An antibody Fv against a phage family protein from Acetobacteraceae

The starting design is an antibody Fv that sits across a largely helical face of its target, a phage family protein from Acetobacteraceae, using both variable domains. None of these binders has been made or assayed, so the structures and binding outcomes are all computed predictions.

Target sequence: MLDENKIEQEIVSKKLTAPRLTPEHVRRTIVAEYVGRASDLFHDSPAHESLQCLTIGICVLKNGFTVIGTSACASPENFDAEIGNKIALDNAREKIWALEGYLLRQRLHEGE

Starting design: VH: EVQLQESGPSLVKPSQTLSLTCSVTGVPVTQDQWNWIRKFPGNKFEYMGYIGLSGNAFYNPSLKSRISFTRDTSKNQFYLKLNSVTTEDTATYYCAIDYGDIWGAGTTVTVSS VL: DVVMTQSPVSLPVSLGDQASISCRSSQSLVRSNGSTNLHWFLQKPGQSPKLLIYKVSNRESGVPDRFSGSGSGTDFTFKISRVEAEDLGVYFCFQSSFATDTFGGGTKLEIK

A model of the two together, with the target as the first chain:
Amino acid sequence: MLDENKIEQEIVSKKLTAPRLTPEHVRRTIVAEYVGRASDLFHDSPAHESLQCLTIGICVLKNGFTVIGTSACASPENFDAEIGNKIALDNAREKIWALEGYLLRQRLHEGE
Amino acid sequence: EVQLQESGPSLVKPSQTLSLTCSVTGVPVTQDQWNWIRKFPGNKFEYMGYIGLSGNAFYNPSLKSRISFTRDTSKNQFYLKLNSVTTEDTATYYCAIDYGDIWGAGTTVTVSS
Amino acid sequence: DVVMTQSPVSLPVSLGDQASISCRSSQSLVRSNGSTNLHWFLQKPGQSPKLLIYKVSNRESGVPDRFSGSGSGTDFTFKISRVEAEDLGVYFCFQSSFATDTFGGGTKLEIK
Repeated sequence: MLDENKIEQEIVSKKLTAPRLTPEHVRRTIVAEYVGRASDLFHDSPAHESLQCLTIGICVLKNGFTVIGTSACASPENFDAEIGNKIALDNAREKIWALEGYLLRQRLHEGE
Repeated sequence: EVQLQESGPSLVKPSQTLSLTCSVTGVPVTQDQWNWIRKFPGNKFEYMGYIGLSGNAFYNPSLKSRISFTRDTSKNQFYLKLNSVTTEDTATYYCAIDYGDIWGAGTTVTVSS
Repeated sequence: DVVMTQSPVSLPVSLGDQASISCRSSQSLVRSNGSTNLHWFLQKPGQSPKLLIYKVSNRESGVPDRFSGSGSGTDFTFKISRVEAEDLGVYFCFQSSFATDTFGGGTKLEIK
């Protein structure tokens, strides 16, 4: 009787504290972001012209892991830095959702 | 707990610049993506854009020539500046974190002479 | 811009009824990485919007399981299995799959 009540309280407590993948969880994982046009990242004069269409976004996670997202326009005349930056960083964040989902699943498995 | 609160003028004259502040508590303003959204009379929302962790901003193309975002890490605030306002800019202005999982209470701005 | 069309504009219900709200986008919201960034918000009178569902079908923290989202591509549905008085207000879909984020026109859930 007493042991059953203790077990019931422990189950409820574990449910209330169980980690889950939410927008808050993902944003708390990210500690820094960097974004820029690929042609600007390499300071050699003869950067290949295709780099003018490429944007690279980098997210640094709390544990030091890095995640890269990209975006590309069809031609340099269609390049928009704000759009490219947003899409590149959004693509990096989508990879973080996948990584954090895998990590959560692994943690729950290890606690079995 | 993250909390957001908008502040600024409730009345602005046409052709002037609207300046709004979002005050953030619970997290450093440098740690997240911060959005501005406005709601027009008639329940129509418009996403205005954001300022991100690196200070990069994205602006809705419909506003791009008139709008800018900045932040102040020492005050833990981020700001909206909207130039050359008209009566069509009359709205309730909200700030929000990331996916909009937390919003400020909103501040109503009327543009009239 | 991606146009988000909600129906109905107004949804009168009795307490305890099931409610269903449709949201259709002018373009597929599926990103190249397979993710779909379609979200649902509730705004009650005099309050700020509250996130209910993110990424089509995920409930935000603290949102009861009577709320659900589903759909794919261009067609999305939000459901309340049993409407309670606290659920009344205006529901909005919102997409962040493209560079420029856009909202639906809203659906007012109200008592018959």

Numbering runs sequentially along each chain and follows no antibody scheme. Heavy-chain Asp32 and Asp101 form salt bridges with target Arg27, heavy-chain Asp98 pairs with target Arg93, and heavy-chain Tyr99 lies against target Pro23 and Trp97. CDR-H2 stretches from a target strand, where heavy-chain Leu53 meets target Ala32 and Glu33, to the target helix bearing Glu82 and Lys86. Light-chain Asn33, Ser35, Asn37 and Lys55 gather around target Glu94, while CDR-L3 holds target Lys86 through backbone hydrogen bonds and a salt bridge. Each trial is compared with the parent sequence, meaning the best design up to that point.

Trial 1. Heavy-chain A57V + light-chain S97T ranks about level with the parent sequence. Heavy-chain residue 57 only grazes target Glu82 as either alanine or valine, and neither serine nor threonine at light-chain 97 keeps a contact with the target. Nearby, packing against target Ile83 and Ile87 increases and a backbone hydrogen bond to target Lys86 disappears. Neither edit is kept.

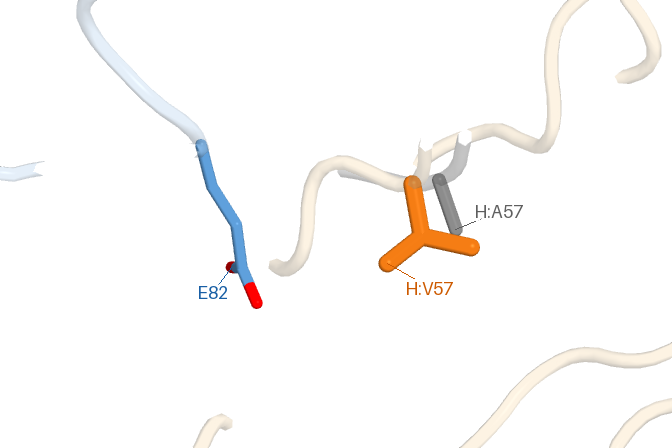
Heavy-chain A57V beside target Glu82, with the old side chain in gray, the new one in orange and the target residue in blue. These views use one predicted model apiece and draw its polar contacts as dashes; the description keeps to bonds found in a majority of the models.

Trial 2. With light-chain F98Y, predicted affinity is essentially unchanged, and the parent sequence stays. The phenylalanine in CDR-L3 hydrogen-bonds to target Lys86 through its backbone, whereas the tyrosine only brushes that lysine. The added hydroxyl finds no target partner, and extra packing elsewhere may offset the lost bond.

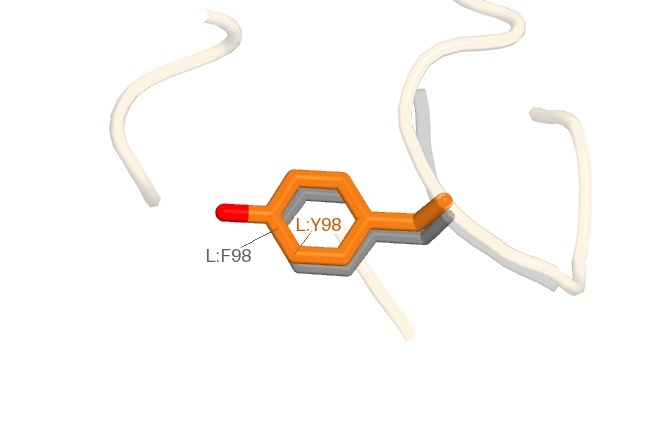
Light-chain F98Y, with no target residue near enough to be drawn.

Trial 3. Light-chain N33D is predicted to bind about as well as the parent sequence. The CDR-L1 aspartate still rests against target Glu94, as the asparagine does, but now puts two negative charges together. Heavy-chain Asp32 also loses its salt bridge to target Arg27, and light-chain Phe98 its backbone bond to target Lys86. The contacts do not explain why this costs so little. The edit is set aside.

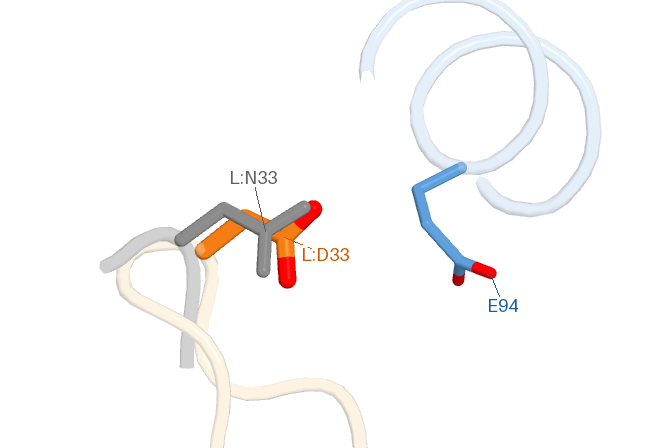
Light-chain N33D next to target Glu94.

Trial 4. Heavy-chain L53T+F58Y ranks far lower. In the parent sequence these residues support separate parts of CDR-H2, the leucine against target Ala32 and Glu33 and the phenylalanine against target Glu82 and Lys86. The variant cannot be placed reliably on the target, so there are no new contacts to interpret. A shorter, more polar threonine might cover the strand poorly, or the tyrosine hydroxyl might be hard to accommodate, but the two effects cannot be separated. Both edits are dropped.

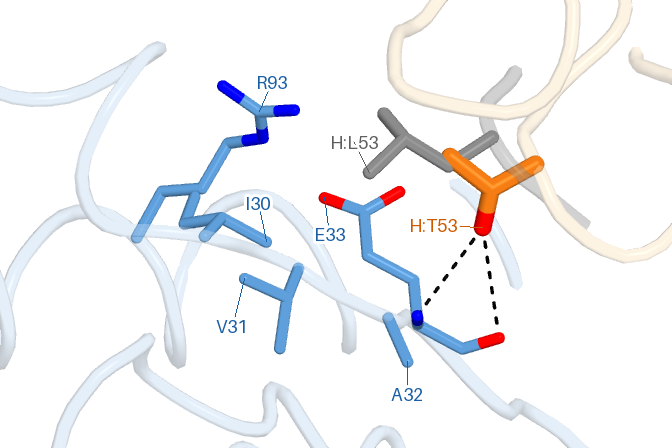
Heavy-chain L53T with target Ile30, Val31, Ala32, Glu33 and Arg93.

Trial 5. For heavy-chain Q31R+Q33R, predicted affinity rises. Both CDR-H1 glutamines make only glancing contact, whereas heavy-chain Arg31 lies against target Val31 and heavy-chain Arg33 forms a salt bridge with target Asp90. That aspartate sits between target Lys86 and Arg93 on the helix, so the incoming arginine has positive neighbours. Its reach to a previously unengaged acid plausibly outweighs the repulsion, though this trial cannot apportion the gain. Both edits enter the parent sequence.

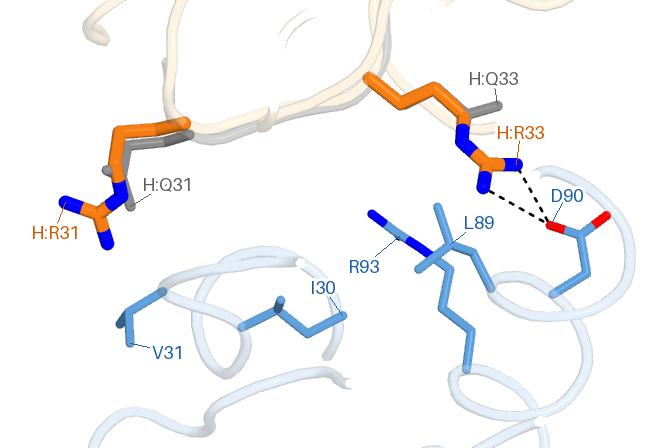
Heavy-chain Q31R+Q33R with target Ile30, Val31, Leu89, Asp90 and Arg93.

Trial 6. Heavy-chain R31N + light-chain N33D leaves the ranking about where it is. The heavy-chain asparagine gives up the packing against target Val31 and just skims target Ile30, while the light-chain aspartate again sits near the negative charge of target Glu94. Heavy-chain Arg31 thus looks replaceable, which hints that heavy-chain Arg33 matters more in the previous gain. The parent sequence keeps both arginines.

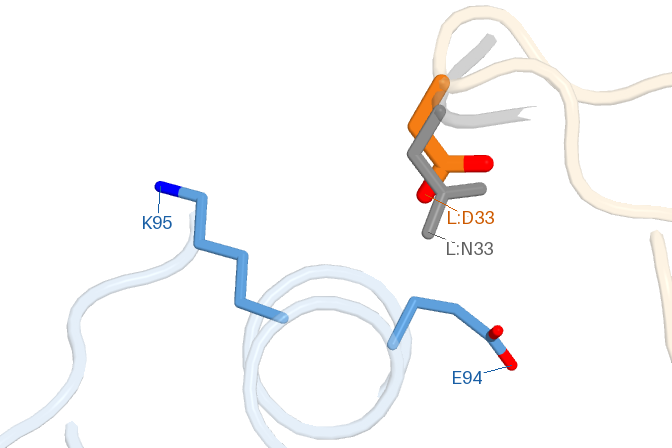
Light-chain N33D with target Glu94 and Lys95.

Trial 7. Light-chain E60Q makes no appreciable difference to predicted binding. This CDR-L2 position is at the rim, where glutamate faintly contacts target Thr22 and Pro23 and glutamine reaches only the proline. With no salt bridge to the target at stake, its charge seems to matter little. The edit is not adopted.

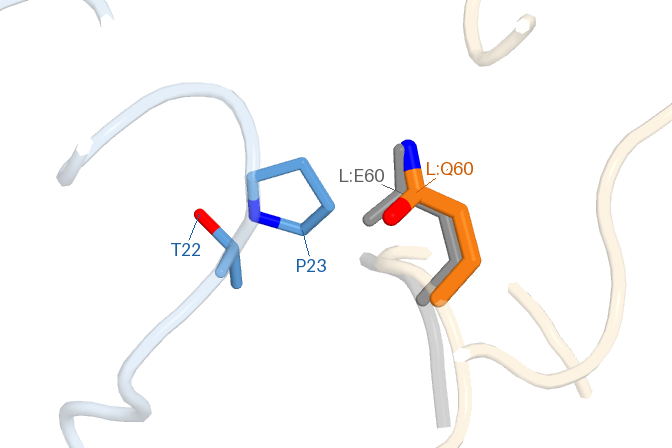
Light-chain E60Q near target Thr22 and Pro23.

Trial 8. Heavy-chain A57V, now on its own, ranks alongside the parent sequence. As in the first trial, the larger side chain gains nothing beyond alanine's marginal contact with target Glu82, so the extra hydrophobic bulk appears to go unused. Alanine stays.

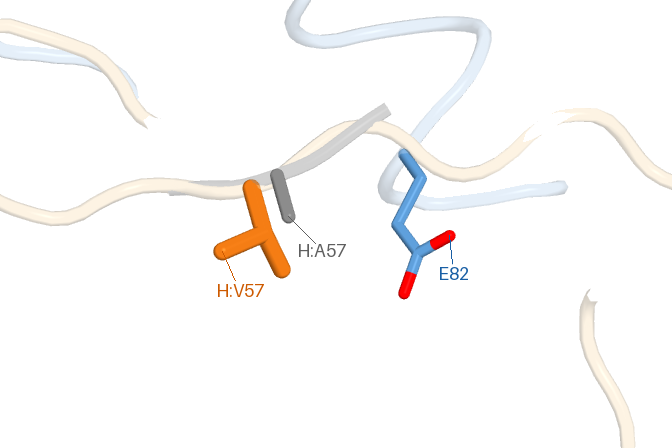
Heavy-chain A57V and target Glu82.

Trial 9. With heavy-chain R33L+D98E, predicted affinity falls steeply. Leucine cannot replace the arginine's salt bridge to target Asp90 and hardly reaches target Arg93. In CDR-H3, glutamate preserves the aspartate's bridge to target Arg93 but loses its packing and charge pairing with target Arg27. That pairing also lapses in trials 6 and 8 at no evident cost, so the missing bridge to target Asp90 is the stronger suspect, although the longer glutamate may contribute. Both edits are discarded.

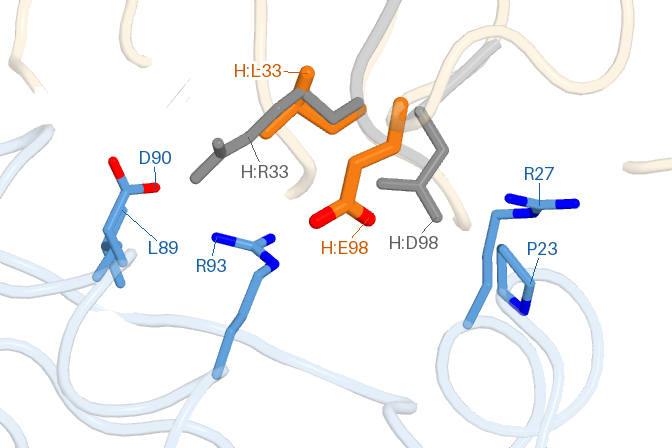
Heavy-chain R33L+D98E among target Pro23, Arg27, Leu89, Asp90 and Arg93.

Trial 10. Heavy-chain I102V is predicted to bind much like the parent sequence. The isoleucine at the end of CDR-H3 only brushes target Arg27, and the shorter valine has no lasting contact. The rest of the interface is undisturbed, as one would expect for a peripheral position. Isoleucine is retained.

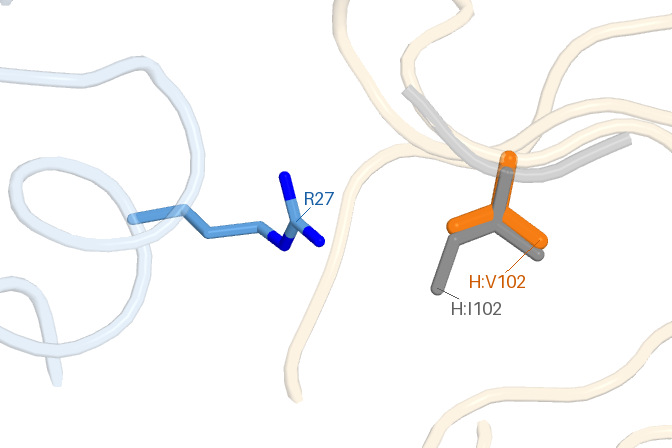
Heavy-chain I102V with target Arg27.

Trial 11. Light-chain N33D, tried alone on the present parent sequence, leaves predicted affinity flat. Aspartate keeps the asparagine's packing against target Glu94 despite their matching charges, and the backbone bond from light-chain Phe98 to target Lys86 again disappears. An acid here seems tolerated without being useful, and it is not carried forward.

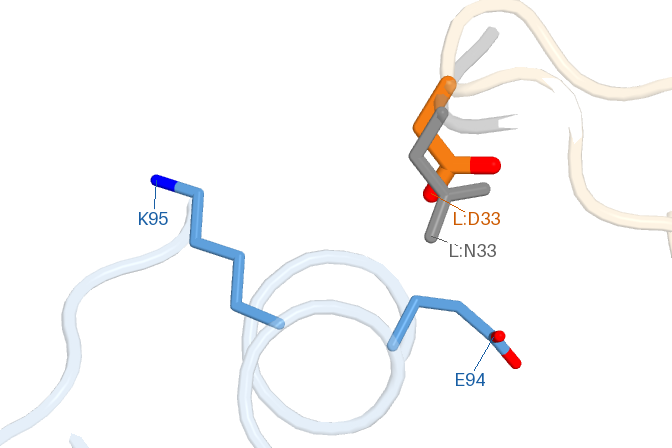
Light-chain N33D alongside target Glu94 and Lys95.

Trial 12. Heavy-chain L53G is predicted to bind worse. Removing the side chain abolishes the contact with target Ala32 and Glu33, and glycine may also loosen the loop. A new hydrogen bond from heavy-chain Arg31 to the backbone of target Arg28 does not make up the difference. The likely reading is that this strand favors a sizeable nonpolar side chain, which would also fit the threonine variant in trial 4. Leucine remains.

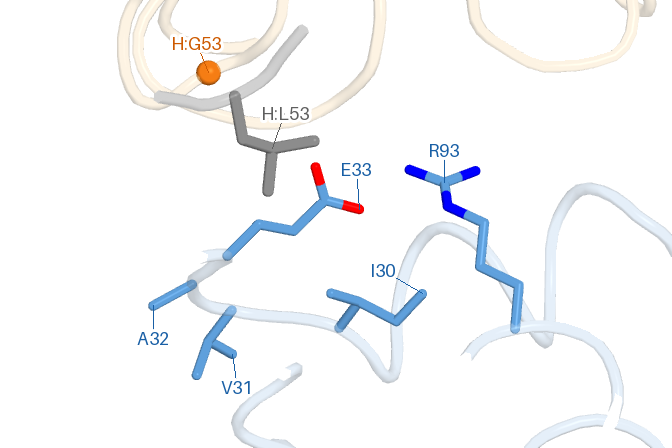
Heavy-chain L53G facing target Ile30, Val31, Ala32, Glu33 and Arg93.

Trial 13. Heavy-chain Y59H ranks higher. In the parent sequence the tyrosine simply leans on target Glu82. Histidine keeps that contact and hydrogen-bonds to the glutamate through both side chain and backbone, the latter a bond also seen in the starting design. The smaller ring probably puts a donor at a better distance from the carboxylate. Farther off, heavy-chain Arg33 and Tyr99 engage target Arg93 more closely and that tyrosine reaches target Val26, while heavy-chain Asp32 and Asp98 lose their bridges to target Arg27. The edit joins the parent sequence.

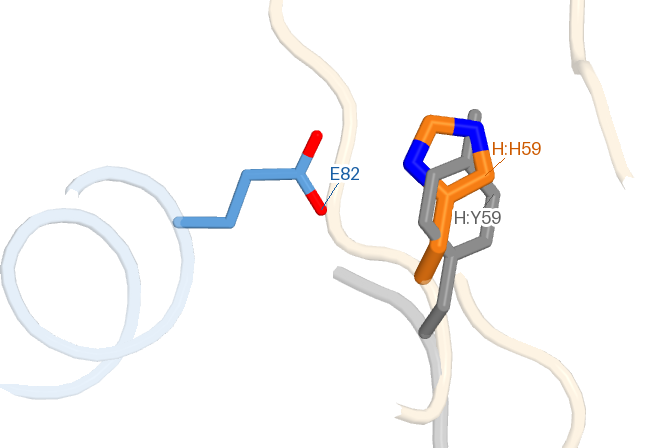
Heavy-chain Y59H beside target Glu82.

Trial 14. After heavy-chain I102Y, predicted affinity holds roughly steady. Even this larger side chain only skirts target Glu24 and Arg27, adding little to the isoleucine's faint contact. Elsewhere, heavy-chain Asp32 regains its salt bridge and the recently acquired contacts with target Val26 and Arg93 fade. Neither a smaller nor a larger residue helps here, so the parent sequence stands.

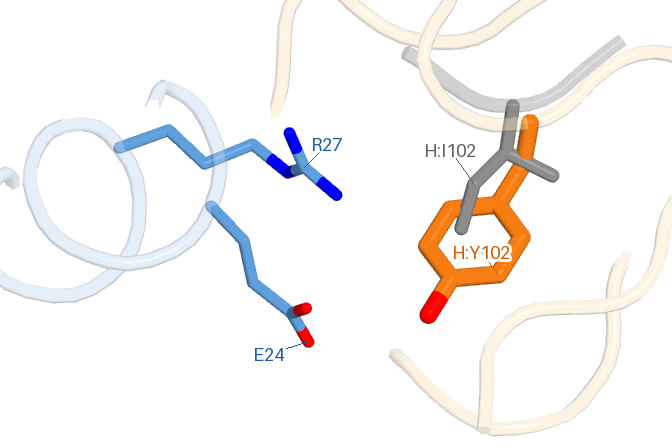
Heavy-chain I102Y near target Glu24 and Arg27, with the old binder superimposed on the new pose.

Trial 15. Heavy-chain Y50W ranks lower. Both aromatic side chains lie against target Lys86, and the changes elsewhere match those of the neutral trial 14, so the contacts do not account for the drop. Perhaps the bulkier indole fits less well around a lysine already enclosed by CDR-H2 and CDR-L3. Tyrosine is kept.

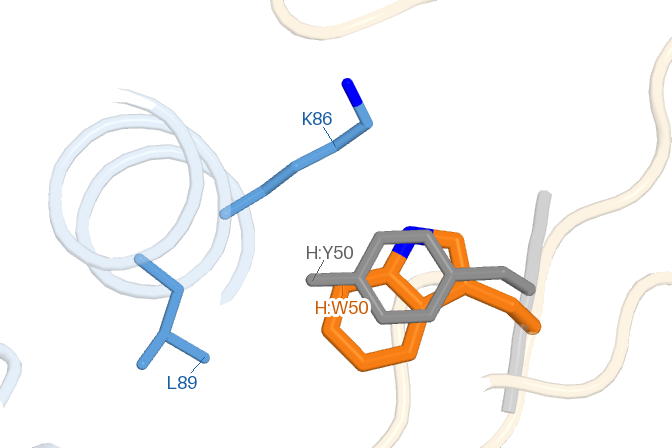
Heavy-chain Y50W with target Lys86 and Leu89.

Trial 16. For heavy-chain Y99V + light-chain N37F, predicted affinity falls. The tyrosine spans target Pro23, Val26, Arg27 and Trp97 and hydrogen-bonds to target Arg93 and Trp97, whereas valine retains only the proline contact. Phenylalanine lies against target Glu94 and Trp97 but cannot make the asparagine's hydrogen bond to the glutamate. Light-chain Ser35 and Lys55 also lose their bonds to target Glu94, though light-chain Arg31 and Asn33 form new ones. Either edit could be responsible, and neither is kept.

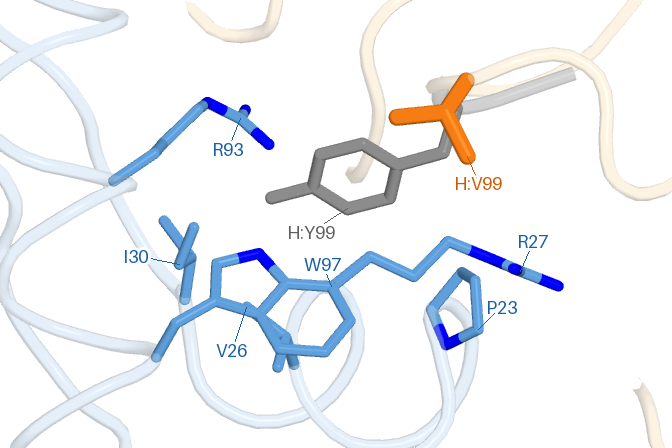
Heavy-chain Y99V with target Pro23, Val26, Arg27, Ile30, Arg93 and Trp97.

The best design overall carries heavy-chain Q31R+Q33R+Y59H with the original light chain. It ranks far higher than the starting design, and its interface is modelled with confidence.

Final design: VH: EVQLQESGPSLVKPSQTLSLTCSVTGVPVTRDRWNWIRKFPGNKFEYMGYIGLSGNAFHNPSLKSRISFTRDTSKNQFYLKLNSVTTEDTATYYCAIDYGDIWGAGTTVTVSS VL: DVVMTQSPVSLPVSLGDQASISCRSSQSLVRSNGSTNLHWFLQKPGQSPKLLIYKVSNRESGVPDRFSGSGSGTDFTFKISRVEAEDLGVYFCFQSSFATDTFGGGTKLEIK

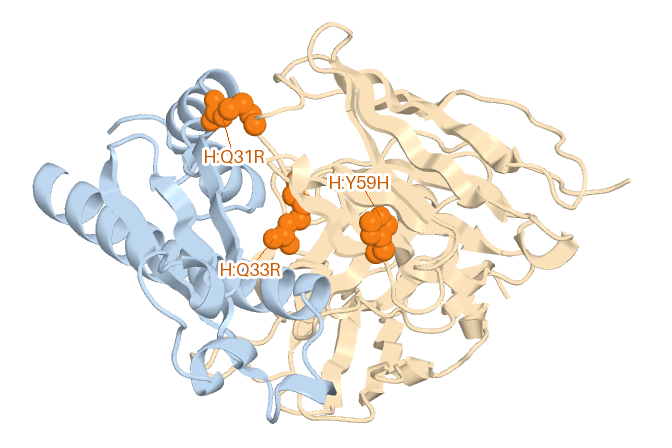
The whole final complex, with the target in pale blue, the binder in pale orange and the side chains that differ from the start as orange spheres.

The predictions favor a binder that supplies partners for the acids along the target helix. That means a long, positive side chain at heavy-chain 33 for target Asp90, a compact hydrogen-bond donor such as histidine at heavy-chain 59 for target Glu82, and probably the polar group of light-chain Ser35, Asn37 and Lys55 for target Glu94. The histidine's benefit is seen in isolation, while the others are inferred from paired edits. The target's basic residues are met by aspartates, with heavy-chain Asp98 at target Arg93, heavy-chain Asp101 at target Arg27 and light-chain Asp101 at target Lys86.

For packing, the predictions favor leucine at heavy-chain 53, tyrosine over tryptophan at heavy-chain 50, and probably a large aromatic that can hydrogen-bond at heavy-chain 99. They argue against stripping the side chain from heavy-chain 53 and against combinations that swap polar partners of target Asp90 or Glu94 for hydrophobic ones. The substitutions tried at peripheral positions, heavy-chain 57 and 102 and light-chain 60 and 97, offer little change in predicted binding.